Interviewer: What surface does the binder cover on the bacterial ECF RNA polymerase sigma factor SigW?

Designer: A patch of helices and adjoining loops, mixing hydrophobic and charged side chains. All structures and binding effects discussed here are computed, not measured.

Interviewer: The target sequence is: MRVTGEYRESDSHMTAEGVTAIEEVVFRESFDSFYQRELDAVVGLAYVLSGSKTGAEDLAQEGFLAAYRQWDRVTTYDNPGAWVRRVVANRAVSAARRRGSEMKALLRLNRPTFEFMVIPEESAHVWEEVRRLPKRQTQVVVLRYFDRQKIPAIADILGISQNTVKTHLLRAKETLAKRLEQEIRP

The 91-residue minibinder starts as: EIEFIILIILILILTIKNKVDRAVANGSGGDSGEEKRKLREYIIKLIRKFFKRYPKDAKAMYKVLTNSDELDEEQRKILQEAYAEFLKEQK

Backbone model:
Amino acid sequence: MRVTGEYRESDSHMTAEGVTAIEEVVFRESFDSFYQRELDAVVGLAYVLSGSKTGAEDLAQEGFLAAYRQWDRVTTYDNPGAWVRRVVANRAVSAARRRGSEMKALLRLNRPTFEFMVIPEESAHVWEEVRRLPKRQTQVVVLRYFDRQKIPAIADILGISQNTVKTHLLRAKETLAKRLEQEIRP
Amino acid sequence: EIEFIILIILILILTIKNKVDRAVANGSGGDSGEEKRKLREYIIKLIRKFFKRYPKDAKAMYKVLTNSDELDEEQRKILQEAYAEFLKEQK
Repeated sequence: MRVTGEYRESDSHMTAEGVTAIEEVVFRESFDSFYQRELDAVVGLAYVLSGSKTGAEDLAQEGFLAAYRQWDRVTTYDNPGAWVRRVVANRAVSAARRRGSEMKALLRLNRPTFEFMVIPEESAHVWEEVRRLPKRQTQVVVLRYFDRQKIPAIADILGISQNTVKTHLLRAKETLAKRLEQEIRP
Repeated sequence: EIEFIILIILILILTIKNKVDRAVANGSGGDSGEEKRKLREYIIKLIRKFFKRYPKDAKAMYKVLTNSDELDEEQRKILQEAYAEFLKEQK
């Protein structure tokens, strides 16, 4: 039987000896709780991958809607957040390649990740160059360094091997170093 | 977290090598030595700014960077100098 930390049951009716024994209850996280805890991170990921704030909100909503439709299955996964991130990562780069900025002000962001960027001039330029990398390199760099995923999780999110993730990271860093070198002024 | 800052620092360090290698290939005489020195000082300054911005994470970032097999010996010295200057400024 699978045991998760999604639910805790307590029995207030009375047994002093029983209190510790009853705290081990199996339950699953609600979609609303999952949505609230993941929303800011997933929108931020979509924003950095796509370069569009309004497009990012739409992409995040598409990912969460897909998870909602399958929530009974998705909530049983070891990492439901990876499932949503896969949907967003696959679509965000494709959306950046399409023209069109369908505006849909449906989502109010409580905490965008913009405060994470410490040196705006250098940091903004770096993310622009990251978006100009080949698709897999962009996805891997953003997942690794913006979304703070470790290599095994990135491999799982993208459906590629860990060695392929490492190769993409190496190539991306070499390309970024070459492209950004003209921005370093003595 | 600190992983983005680690990426930026690695890119800066790799960039100085690329600029030095191009200056040598183009045959820039005595001016290439001065450019290398100025670029080195500028990179150290930028790396130090990152450490100062995240002082609680600076030791962890430095440890990850110095253990990286992506840096050669000169690049490690640049990182060491930037971290040492950051420590002096913390008094």

What does the substitution F4E do?

Designer: Binder Phe4, in helix 1, has no assignable contacts, since the starting design cannot be placed reliably. The mutant ranks higher and becomes the working design. Glu4 rests against target Ser123, Val126 and Trp127, whose hydroxyl and indole groups may suit a carboxylate.

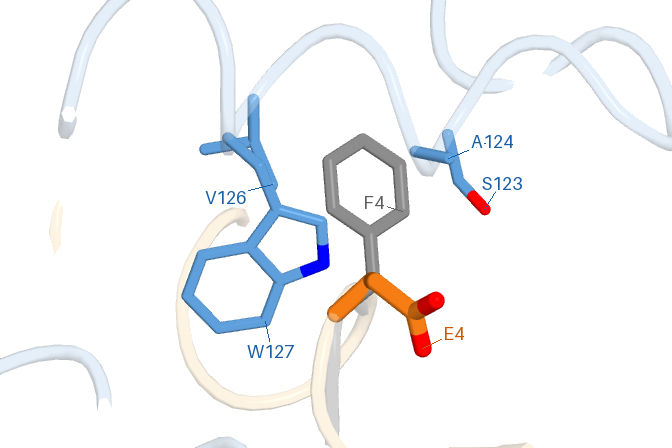
F4E near target Ser123 and Trp127, with the old binder overlaid on the new pose, the old side chain gray, the new orange and target residues blue. Here and below, any dashes link polar atoms that lie close in one sampled model; the text goes by what most predictions agree on, which may be fewer bonds.

Interviewer: And I5V?

Designer: Binder Ile5 only grazes target Ser123. This mutant ranks lower and is dropped. Val5 has no lasting contact, and binder Glu4 and Leu7 lose target Val126, suggesting an indirect effect on seating.

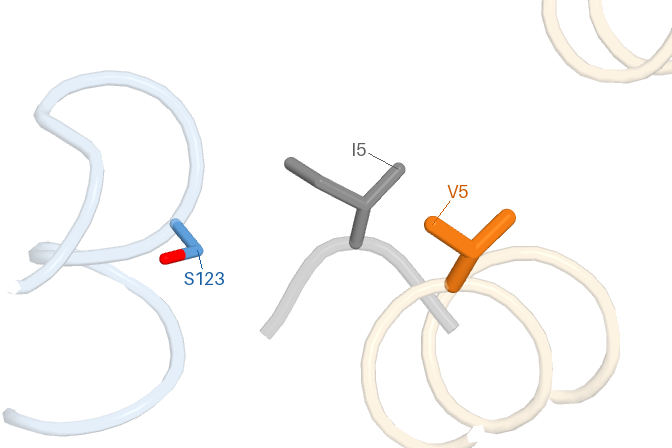
I5V beside target Ser123.

Interviewer: What about E4L+T15W+K19H?

Designer: Glu4 lies by target Trp127, Thr15 meets target Phe114, Ala177, Glu181 and Ile184, and Lys19 shares the last two. Binding is far less likely, by the model, and no dependable placement remains. No single substitution can be blamed.

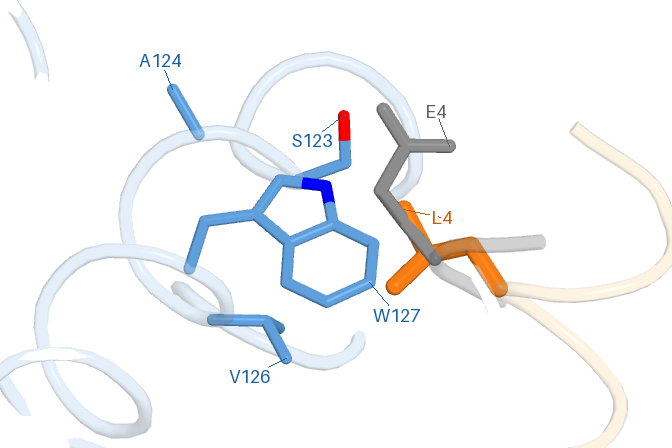
E4L near target Ser123, Val126 and Trp127.

Interviewer: E4R alone?

Designer: It replaces the glutamate against target Ser123, Val126 and Trp127, and ranks far lower. The pose becomes uncertain; a longer, positive side chain probably suits this site poorly.

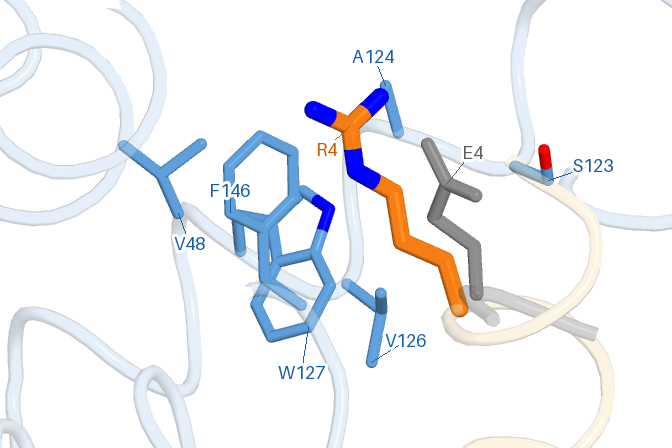
E4R overlaid on the earlier pose, near target Ser123, Trp127 and Phe146.

Interviewer: How does L7F fare?

Designer: Binder Leu7 nestles among target Val126, Trp127, Val141 and Tyr145. The mutant ranks lower. Phe7 reaches target Val130 and Leu176 but leaves Val126, and the binder shifts, perhaps to accommodate the ring.

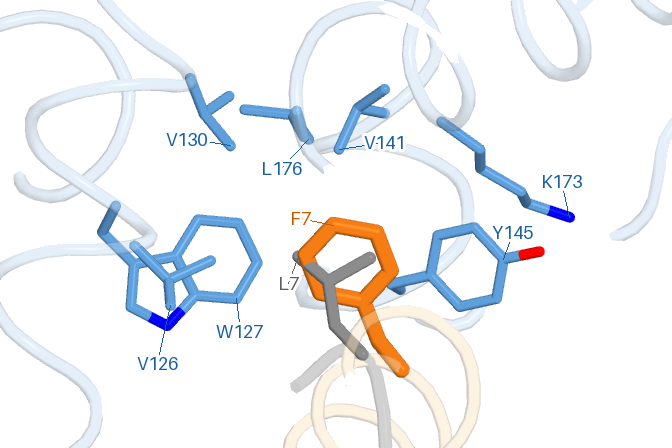
L7F among target Trp127, Val130, Tyr145 and Leu176.

Interviewer: And E70D?

Designer: Glu70, in a binder loop, forms a salt bridge with target Lys173. The model finds the mutant less likely to bind and cannot place it reliably. Aspartate keeps the charge but may lack the reach.

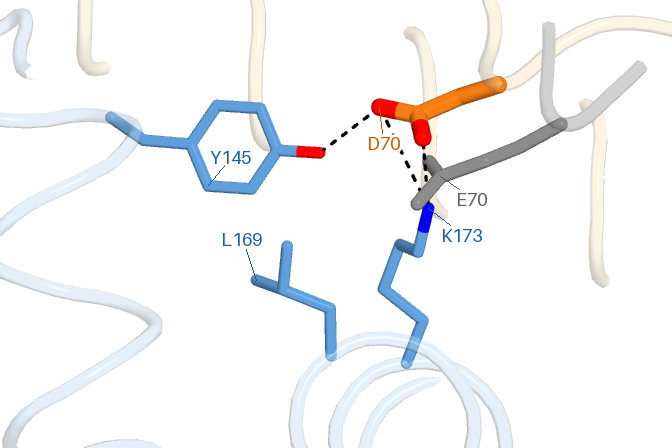
E70D near target Lys173.

Interviewer: What happens with I11V?

Designer: Binder Ile11 contacts target Phe114, Leu176 and Ala177. Valine ranks higher and is kept. It retains Leu176 and Ala177 and trades Phe114 for Leu180, while binder Glu4 gains hydrogen bonds to target Ser123 and Trp127. A smaller side chain may let the helix settle better.

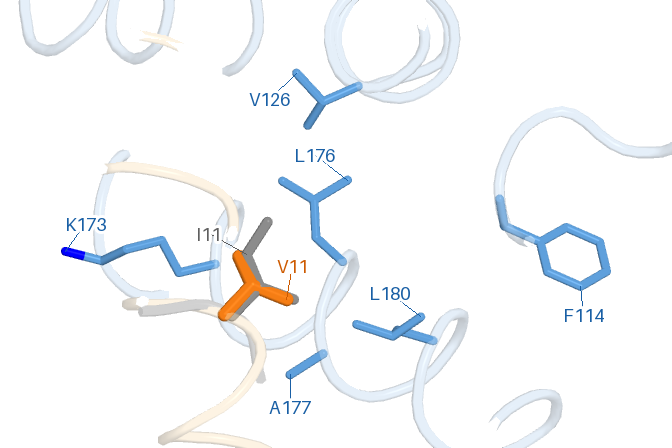
I11V near target Leu176, Ala177 and Leu180.

Interviewer: T15W+F50V+R53H?

Designer: Thr15 touches target Ala177, Leu180, Glu181 and Ile184. In helix 2, Phe50 covers target Val118 and Pro120, and Arg53 pairs with target Glu121. The combination ranks far lower, without a trustworthy pose. Crowding, lost packing or the lost salt bridge could each contribute.

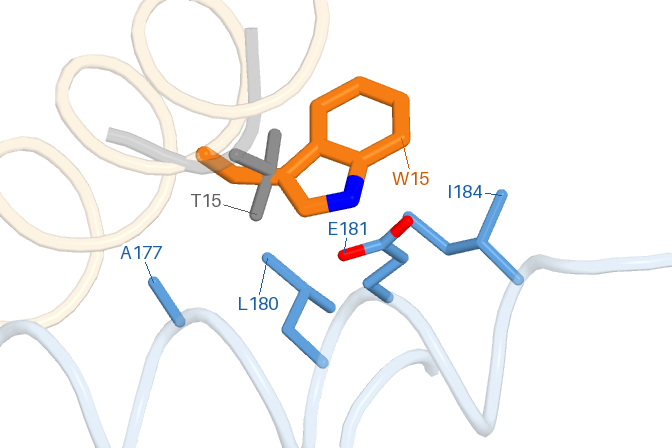
T15W near target Ala177, Leu180, Glu181 and Ile184.

Interviewer: What of I6W+N18K+Y42Q?

Designer: Ile6 brushes target Tyr145, Asn18 skims the target helix around Lys178, and Tyr42 lies against target Ile184, Arg185 and Pro186. This mutant is far less likely to bind, by the model, and its position is unresolved. Losing the tyrosine ring may matter, but that change is not isolated.

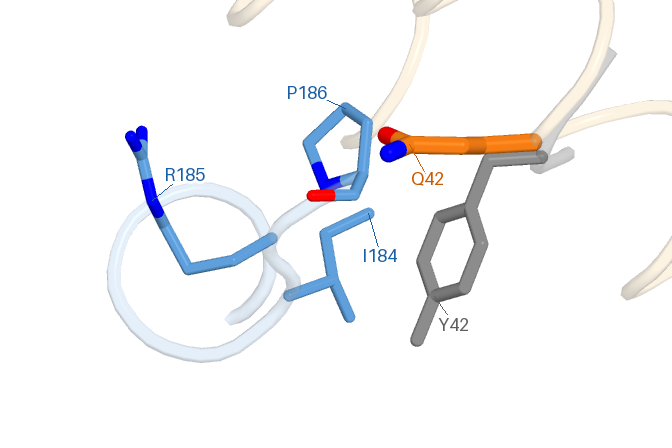
Y42Q overlaid on the earlier pose, near target Ile184, Arg185 and Pro186.

Interviewer: And the reversal, E4F?

Designer: Glu4 now hydrogen-bonds to target Ser123 and Trp127. Restoring phenylalanine ranks far lower and leaves no reliable pose, plausibly because the ring cannot replace those bonds.

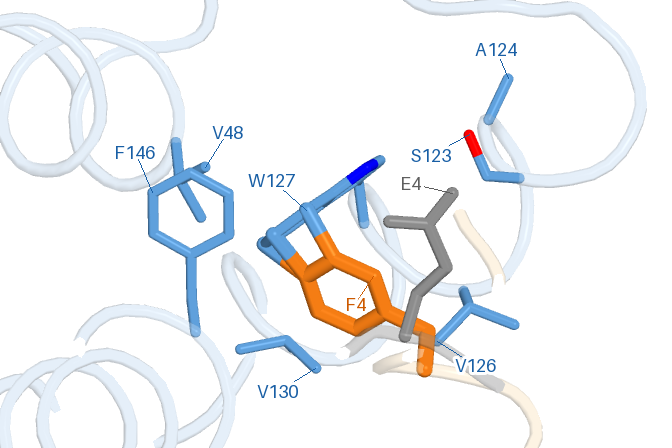
E4F near target Ser123 and Trp127.

Interviewer: How about L7I+L10Q+R53I?

Designer: Leu7 contacts target Val126, Trp127, Tyr145 and Lys173, Leu10 also meets Tyr145, and Arg53 meets target Pro120 and Glu121. The mutant ranks far lower, with no clear placement. Altered packing or the missing charge pair might be responsible.

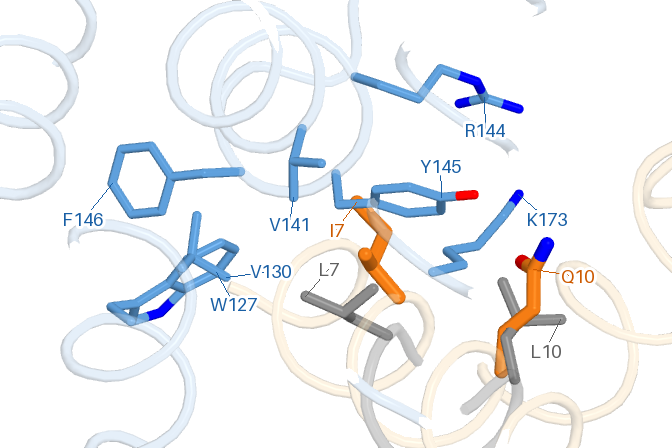
L7I+L10Q overlaid on the earlier pose, near target Trp127, Tyr145 and Lys173.

Interviewer: L10E?

Designer: Binder Leu10 leans on target Tyr145. By the model, the mutant is more likely to bind, and it becomes the working design. Glu10 hydrogen-bonds to Tyr145 and forms a salt bridge with target Lys173, apparently satisfying polar groups that leucine cannot. Binder Glu4 also gains a hydrogen bond to the backbone of target Ala124.

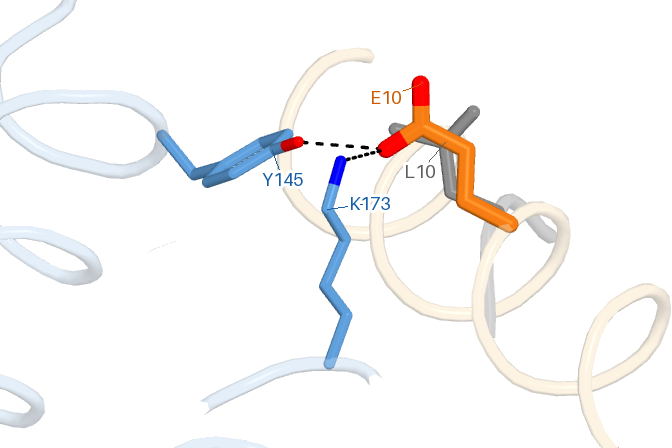
L10E beside target Tyr145 and Lys173.

Interviewer: What does E1S+V24K+L39Y do?

Designer: None of the three original residues holds a steady target contact. The mutant ranks higher, so all three substitutions carry forward. Only Tyr39 reaches the target, at Ile184. That packing may help, though the credit cannot be divided.

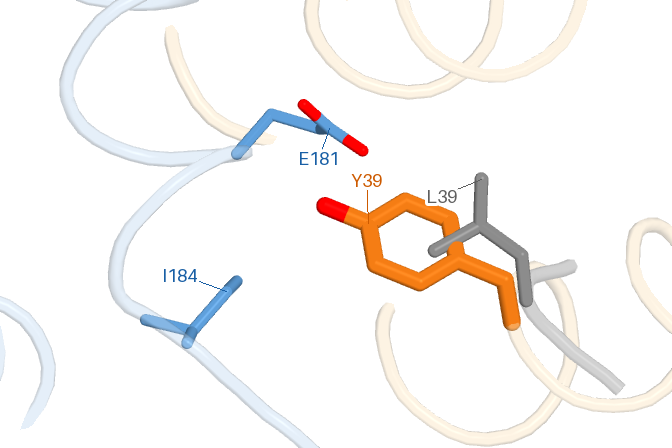
L39Y near target Glu181 and Ile184.

Interviewer: And N18M?

Designer: Binder Asn18 makes only glancing contact with target Glu174, Ala177 and Lys178. Methionine ranks higher and joins the working design. It lies along target Ala177, Lys178 and Glu181, probably exploiting the nonpolar carbons that even charged side chains offer.

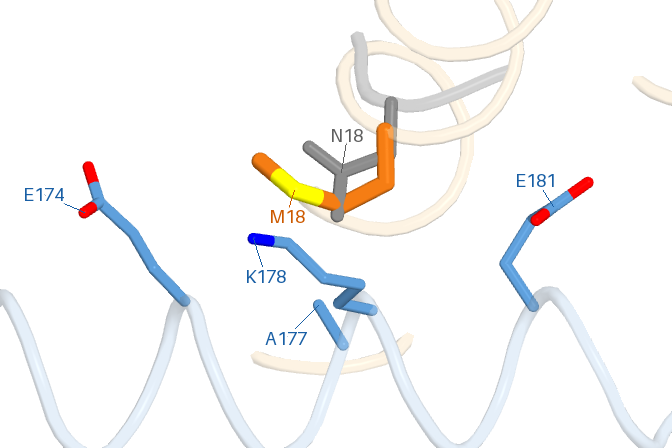
N18M near target Ala177, Lys178 and Glu181.

Interviewer: K19R?

Designer: Binder Lys19 forms a salt bridge with target Glu181. The mutant ranks about the same, so lysine stays. Arginine makes the same bridge, suggesting either positive side chain serves.

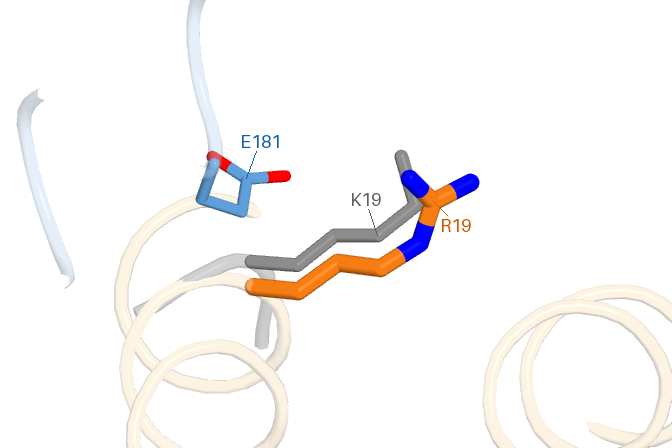
K19R beside target Glu181.

Interviewer: What about Y39R?

Designer: Binder Tyr39 now sits just within reach of target Glu181, Ile184 and Pro186. Arginine makes binding far less likely, by the model, and finds no stable partner on the target. Such light contacts do not explain so large a drop.

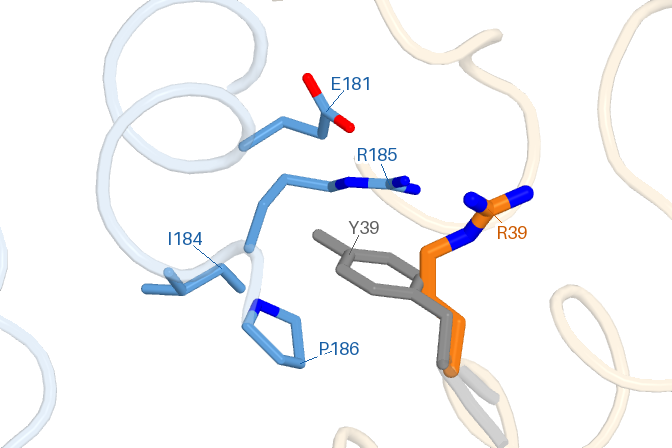
Y39R near target Glu181, Ile184 and Arg185.

Interviewer: And Y54T?

Designer: Tyr54, in a binder loop, hydrogen-bonds to the backbone of target Pro120. This mutant ranks far lower. Thr54 keeps no steady contact, the binder shifts, and its Glu4 loses hydrogen bonds to target Ser123 and Ala124. Threonine is probably too short to hold this anchor.

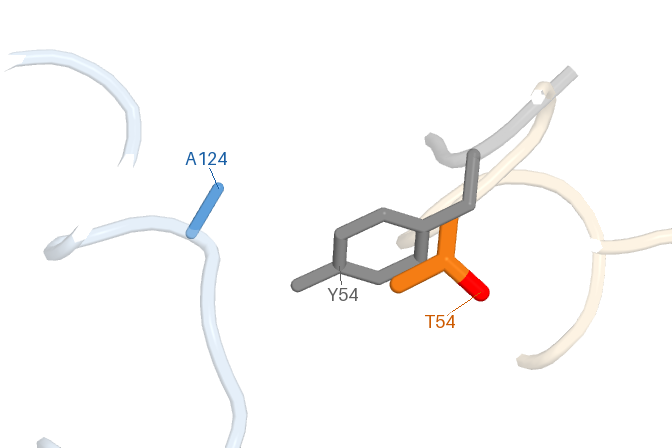
Y54T with target Ala124, the old binder overlaid on the new pose.

Interviewer: Which design is best overall?

Designer: The one carrying E1S+F4E+L10E+I11V+N18M+V24K+L39Y. It ranks far higher than the start, and its interface is confidently predicted.

Its sequence is: SIEEIILIIEVLILTIKMKVDRAKANGSGGDSGEEKRKYREYIIKLIRKFFKRYPKDAKAMYKVLTNSDELDEEQRKILQEAYAEFLKEQK

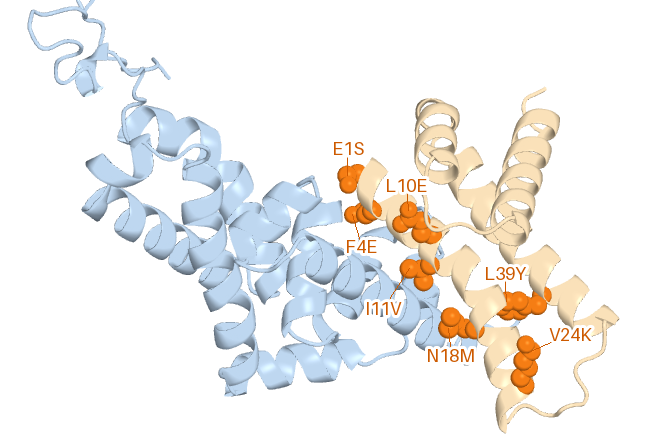
The whole final complex, with the target pale blue, the binder pale orange and side chains that differ from the start as orange spheres.

Interviewer: So what does this target want from a binder?

Designer: The predictions favor a helix with moderately sized hydrophobic side chains flanked by well-placed charges. Binder Leu7 fits beside target Trp127 and Tyr145, Val11 against target Leu176 and Ala177, and Met18 along target Lys178. Glutamate suits binder position 4, for target Ser123 and Trp127, and positions 10 and 70, for target Lys173. Lysine or arginine at position 19 pairs with target Glu181.

Beyond that helix, the predictions favor tyrosine at binder positions 39 and 54. Binder Thr15, Tyr42, Phe50 and Arg53 also line the interface, though they are changed only in combinations. The changes to avoid, by the model, are phenylalanine or arginine at position 4, phenylalanine at 7, arginine at 39, and shorter side chains at 5, 54 and 70.